# Mutations in a minibinder against 5-formyltetrahydrofolate cyclo-ligase

The target is 5-formyltetrahydrofolate cyclo-ligase from Thermodesulfobacteriales.

Target sequence: MSSIGEEKARLRAEMRARRAGLSPDLRRHLSRKITERLLELELFRQARVIFFFASFGDEVETWEALGRALLEGKVVALPRTHLRERTLSFHRLYTLGELVPGPFGILEPPAENPEIPPEAAQLVLVPGLAFDPQGRRLGYGGGFYDRLLSRTQGFRLALAFECQIVERVPTEAHDLRVEAILTEKGLRKTRPFFRKPIPQGGPGPFSLPEPPGRLRPPDDSWEGD

Starting binder sequence: DKKEDIDMFLEAIENLVENAKNSVDAYLEGKSEKSREELIFYLKHIEENIELVIELIIEILEE

The predicted pose of the binder on its target:
Amino acid sequence: MSSIGEEKARLRAEMRARRAGLSPDLRRHLSRKITERLLELELFRQARVIFFFASFGDEVETWEALGRALLEGKVVALPRTHLRERTLSFHRLYTLGELVPGPFGILEPPAENPEIPPEAAQLVLVPGLAFDPQGRRLGYGGGFYDRLLSRTQGFRLALAFECQIVERVPTEAHDLRVEAILTEKGLRKTRPFFRKPIPQGGPGPFSLPEPPGRLRPPDDSWEGD
Amino acid sequence: DKKEDIDMFLEAIENLVENAKNSVDAYLEGKSEKSREELIFYLKHIEENIELVIELIIEILEE
């Protein structure tokens, strides 16, 4: 038995219990606080192409921020799940009403909506069960987001409740990390973090907005309340 | 590994069945085209997850 696999299984069980311990009213309240902080981030304001996750169950809710991004004319993309390949493709969303159920029961854009390549993402909102101060992430399994994150140079921002922050997430050395974590208590820059520059002039399909220069977390402290 | 994958697909089936039950109730109450379309999506996704579990079990038995 792998000791990493056993550590992950124990942590998953613990983190599911922590999230289940948040009452629905508290979870909604904390999600609103996270949304308010997200909308005020310069990262969010400057990004024109944003990859959201379609929140479900007891996750941080993303629907209000997503709806606001649509109203502001941003390019919003949501994942479609490809079970056999263990991959996500991101498709543009135009309205919340066009969403359909996907293979996990999570809402997805229709398959015919335009696919947005991962290289075009300027901001990627990342879900997970747990995160640590070094930006390690414990996902739900299957490796779907890990495969996506290897293909994007967009800023990777985790949305999580504070109770999902742990001292250390067991991970392999090659696992991709998030650059920051946003909770109801504020923005947390991860450490140590190093990101290789992306070559300028990445793909520029016809109607995608020009990416902002470097999307960086605000210079605010970790306790940016 | 194959056990982790089977567990993942079974959890998806559980979620999809619950959603399908809710869609049946909504359809019977309102008989909307949207509720019918959602129910069909849930049922087709359940079928897909079952097929993947069966394929993994067959692979295990052939090892």

All structures and binding outcomes here are computed predictions, not experimental measurements.

## F41V

F41, on the binder's second helix, rests against target V100 and P101. With valine there, the modelled interaction gets stronger, and this mutant becomes the incumbent, the design that later mutations build on. V41 keeps only the P101 contact, so the ring may be bulkier than this spot needs.

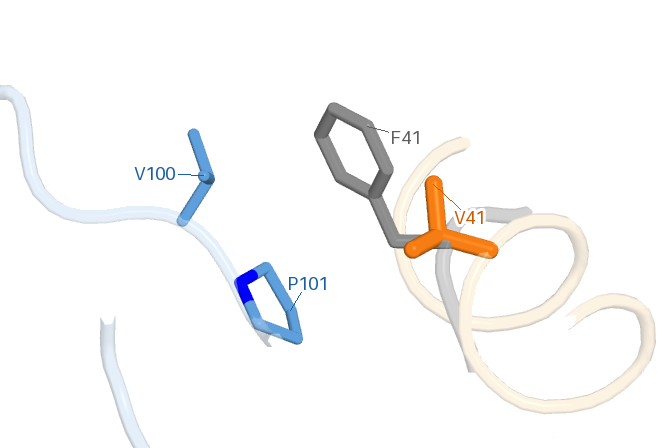
F41V beside target V100 and P101, with the old side chain gray, the new one orange and target residues blue. Throughout, dashed lines are the polar contacts of just the one model drawn; the description keeps to bonds found in a majority of the models.

## V53N

Binder V53, further along the second helix, makes no consistent target contact. The asparagine mutant is a better predicted binder and is kept. Its amide hydrogen bonds to the backbone of target P103, which valine's side chain cannot do, and this likely helps.

The pose also shifts. Binder N15 gains a hydrogen bond to the target's F104 backbone, and binder H45 settles against target V100 and P101. Binder E4 loses its salt bridge to target R12, while binder D5 and M8 stop packing against target R86 and G142, respectively.

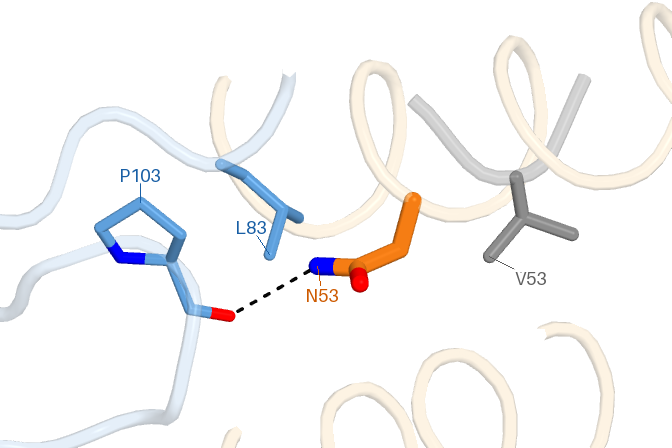
V53N near target L83 and P103, with the old binder superimposed on the new pose.

## Y42F

Y42, on the binder's second helix, lies against target P101. Removing its hydroxyl improves predicted binding, and the mutation carries forward. F42 contacts target V100, P101 and L107, suggesting that a wholly nonpolar ring suits this hydrophobic patch.

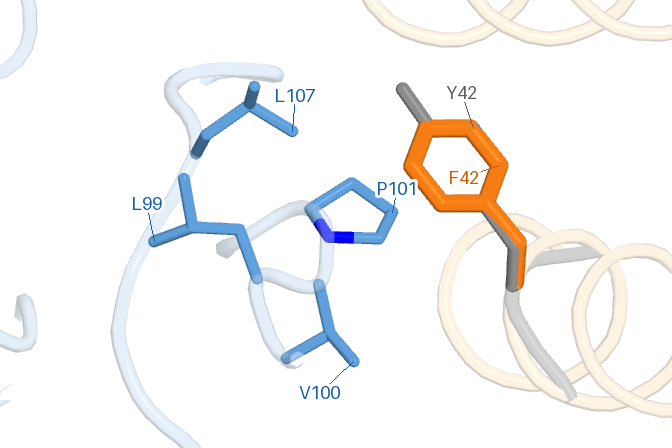
Y42F with target L99, V100, P101 and L107, the old binder overlaid on the new pose.

## N53I

Isoleucine replaces binder N53, which hydrogen bonds to the target's P103 backbone. Predicted affinity is lower, so asparagine stays. I53 only grazes target L83 and P103, and binder L52 loses its contact with P103. Such light packing apparently cannot replace the hydrogen bond.

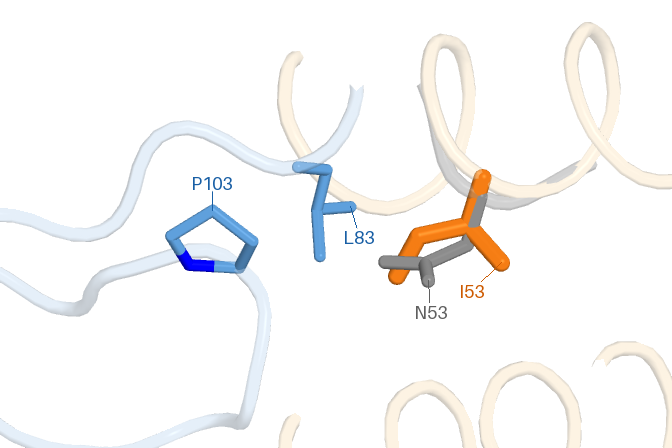
N53I beside target L83 and P103.

## S35T

S35 sits in the binder's loop without a lasting target contact. Threonine leaves predicted binding essentially unchanged and is not adopted. T35 finds no partner either, so its extra methyl probably has nothing to bury against.

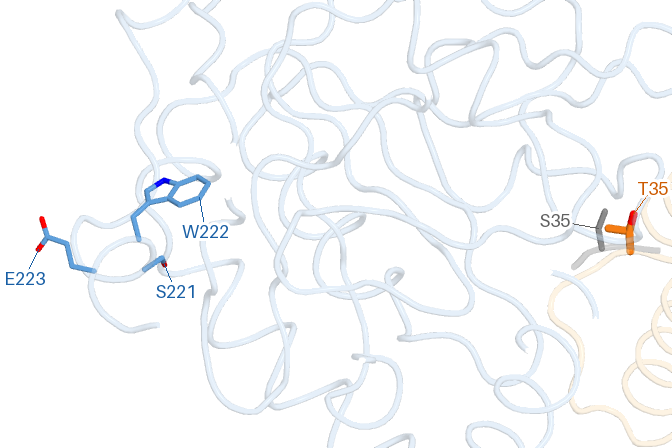
S35T shown with target S221, W222 and E223.

## F9Y

F9, on the binder's first helix, leans on target L83. By the model, the tyrosine mutant is about as likely to bind, and the incumbent stands. Y9 makes the same contact, which presumably depends on the shared ring.

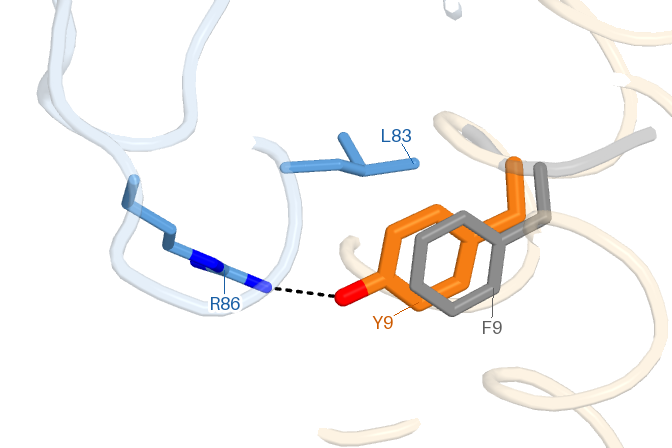
F9Y next to target L83 and R86.

## K34H, S35L and N49M

In the binder's loop, K34 brushes target D220 and S35 has no regular partner. N49, on its second helix, hydrogen bonds to the backbone of target P101 and G102 and lies against G102 and P103. Predicted affinity is far lower with the three mutations, and they are dropped.

H34 and L35 make no stable target contact, while M49 retains the packing but loses the hydrogen bonds. That loss is a plausible cause, though the loop mutations may contribute.

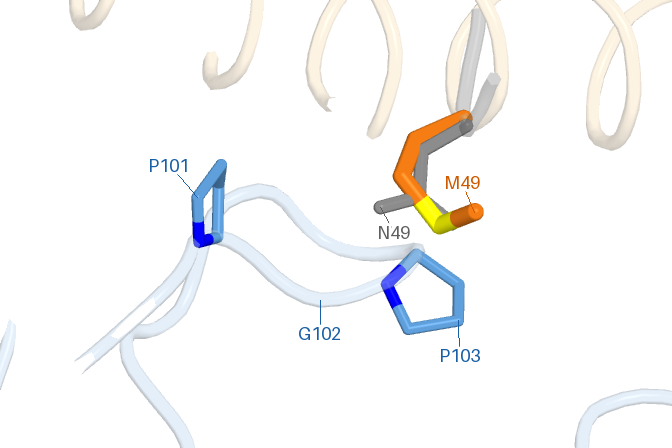
N49M against target P101, G102 and P103.

## F9Y, A12G and N19L

Along the binder's first helix, F9 touches target L83, A12 touches target F104, and N19 hydrogen bonds to the target's G105 backbone. Together the mutations strengthen the modelled interaction, giving a new incumbent.

Y9 stays on L83, G12 only skims target P103 and F104, and L19 trades the hydrogen bond for packing against target P101 and G105. Binder L52 loses contact with P103. Since F9Y alone changes little, the leucine's packing or the room left by glycine may explain the gain, but neither is tested separately.

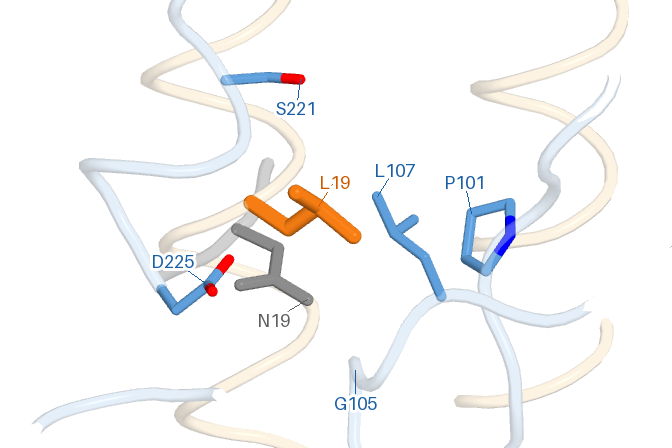
N19L with target P101, G105, L107, S221 and D225.

## N15D, K31N and N53L

Binder N15, on the first helix, touches target F56 and hydrogen bonds to the F104 backbone. Binder N53 bonds to the target's P103 backbone, while K31, in the binder's loop, has no persistent contact. This mutant is a much poorer predicted binder and is discarded.

D15 scarcely reaches F56 and F104, and neither N31 nor L53 holds a target contact. The pose shifts: binder L16 moves from target G105 to F104, and binder L19 and F42 leave target P101 and L107, respectively. Binder M8 picks up target R86, and binder H45 bonds to the P101 backbone. Losing the asparagines' hydrogen bonds probably outweighs these gains, though the individual effects are unresolved.

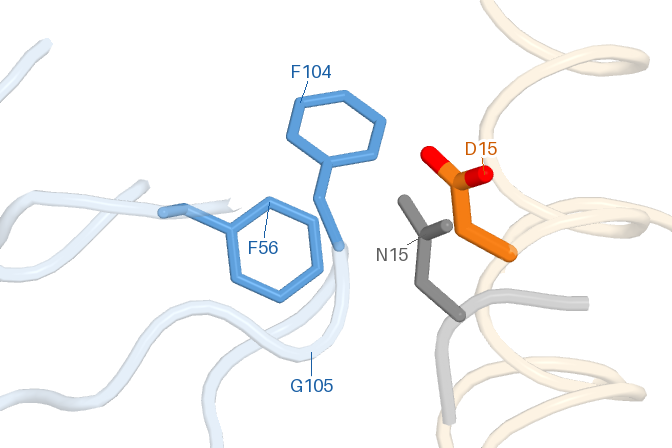
N15D near target F56, F104 and G105.

## H45E

H45, on the binder's second helix, sits against target V100 and P101. Predicted affinity is about the same with glutamate, so histidine remains. E45 touches the same residues, suggesting that this contact does not require a ring.

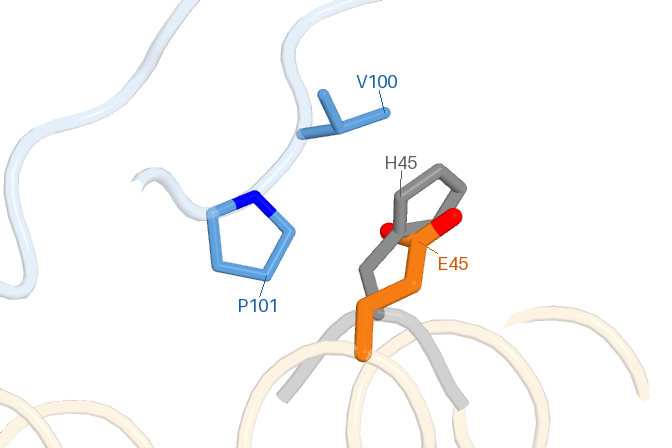
H45E alongside target V100 and P101.

## E33Y

Binder loop residue E33 has no settled target contact. Tyrosine makes little difference to the modelled interaction and is not retained. Y33 brushes target D220, probably too lightly to matter.

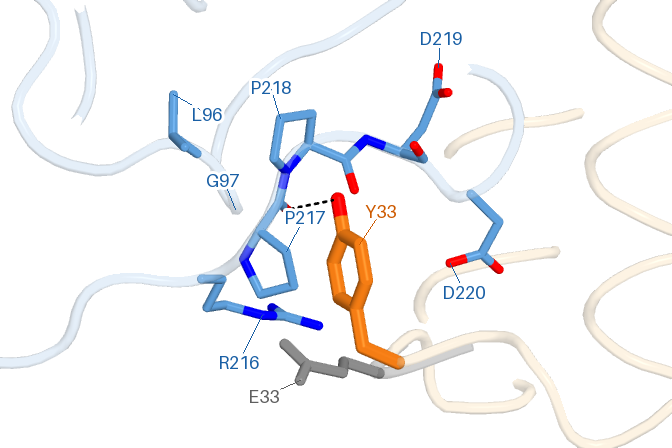
E33Y with target L96, G97 and R216 through D220.

## E59R

E59, near the end of the binder's second helix, forms a salt bridge with target R84. Reversing its charge reduces predicted binding, and the incumbent holds. R59 puts a positive charge beside R84, likely turning attraction into repulsion.

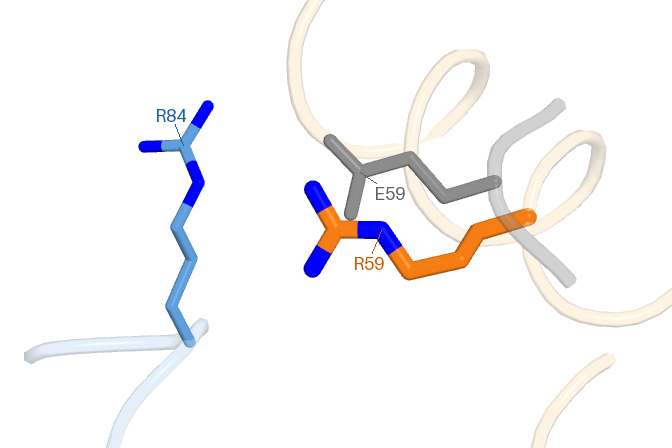
E59R beside target R84.

## K34N

In the incumbent, loop residue K34 makes no sustained target contact. The asparagine mutant is less likely to bind, by the model, and is set aside. N34 also lacks a partner, so the contacts do not explain the decline.

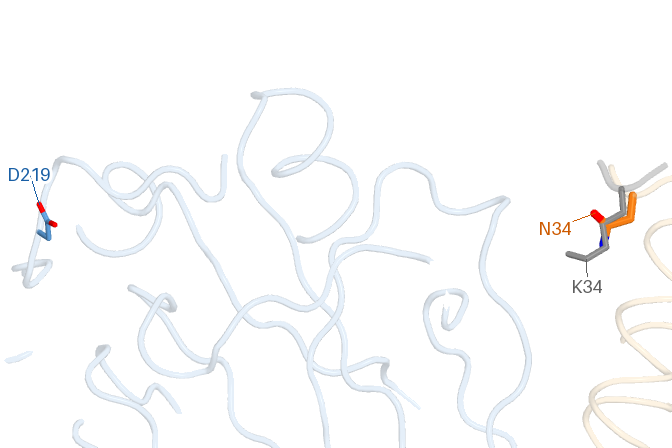
K34N shown with target D219.

## L52Y

L52, on the binder's second helix, nestles against target L83 and R84. The modelled interaction gets weaker with tyrosine, so leucine stays. Y52 touches the same residues, leaving the cause unclear; its larger, more polar side chain may fit less well.

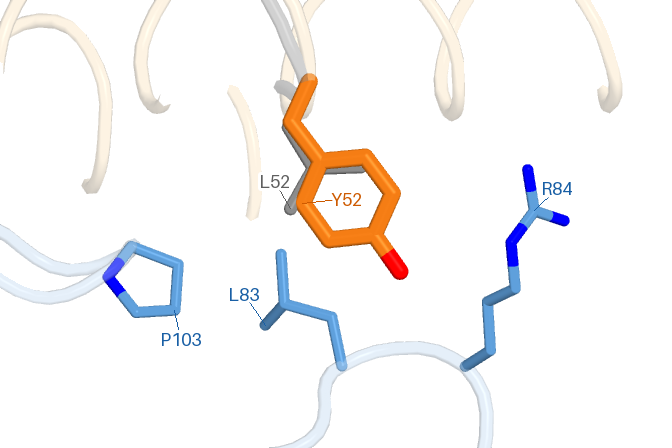
L52Y near target L83, R84 and P103.

## E33Q

Glutamine removes the charge of binder E33, a loop residue without a regular target partner. Predicted binding is effectively unchanged, and the incumbent remains. Q33 gains no contact, consistent with a position that contributes little to the interface.

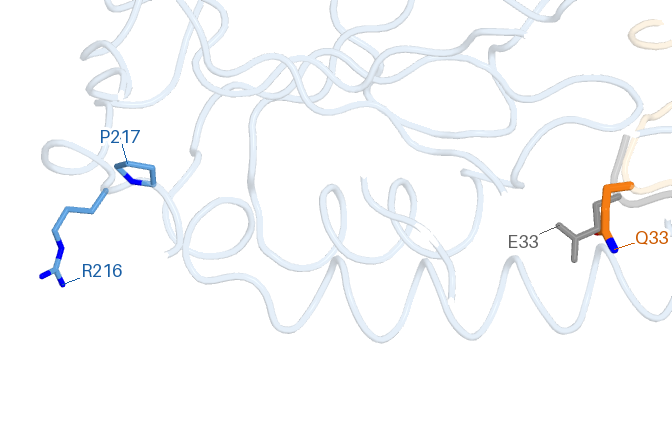
E33Q with target R216 and P217.

## S23A, N49S and N53L

S23, on the binder's first helix, has no stable target contact. Binder N49 hydrogen bonds to the target's P101 backbone and touches G102 and P103, while binder N53 bonds to the P103 backbone. Predicted binding is sharply reduced in this mutant, which is rejected.

A23 gains no partner, S49 keeps only packing against P103, and L53 lies against target L83 and F104. Binder Y9 and N15 lose their packing against target L83 and F56, respectively. The missing backbone hydrogen bonds are the likeliest explanation, although no mutation is isolated.

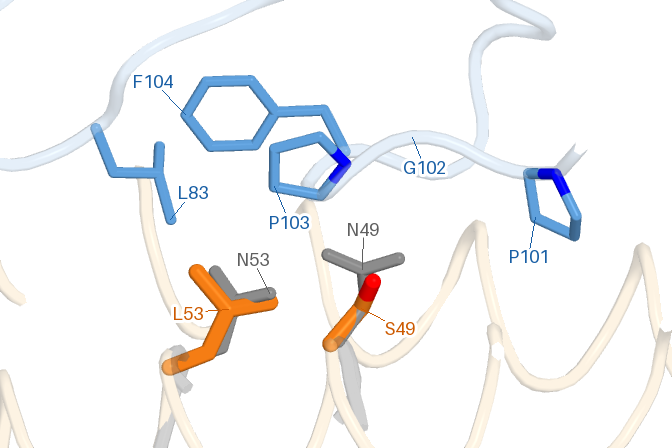
N49S and N53L with target L83, P101, G102, P103 and F104.

## The design with F9Y, A12G, N19L, F41V, Y42F and V53N

The best design overall carries these six mutations. It is a far better predicted binder than the start, and its interface is modelled with confidence.

Final binder sequence: DKKEDIDMYLEGIENLVELAKNSVDAYLEGKSEKSREELIVFLKHIEENIELNIELIIEILEE

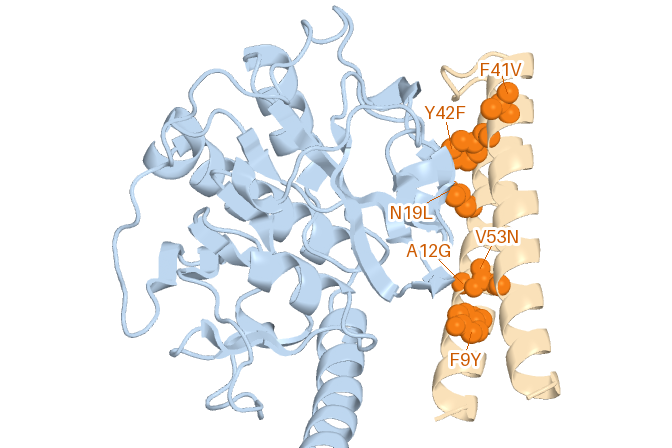
The final complex, with the target pale blue, the binder pale orange and side chains that differ from the start as orange spheres.

The predictions favor a binder that hydrogen bonds to the backbone of the target's P101 to F104 stretch. Asparagines at binder positions 15, 49 and 53 do this. The evidence is most direct at 53, since 15 and 49 change only alongside other mutations.

Around these bonds, the predictions favor nonpolar side chains of suitable size: valine over phenylalanine at binder position 41, phenylalanine at 42 against target P101 and L107, and leucine at 52 against target L83 and R84. Binder Y9, G12 and L19 are supported only as a set. Acidic residues suit the target's arginines, with binder E55 and E59 pairing with R84 and binder D5 with R86, though only E59 is tested.

Binder positions 33, 35 and 45 tolerate the single mutations tried, without predicted gain. The changes to avoid, by the model, are replacing the backbone-binding asparagines, placing positive charge beside target R84, and putting tyrosine at binder position 52. Binder K34 is also best retained, although it has no evident role at the interface.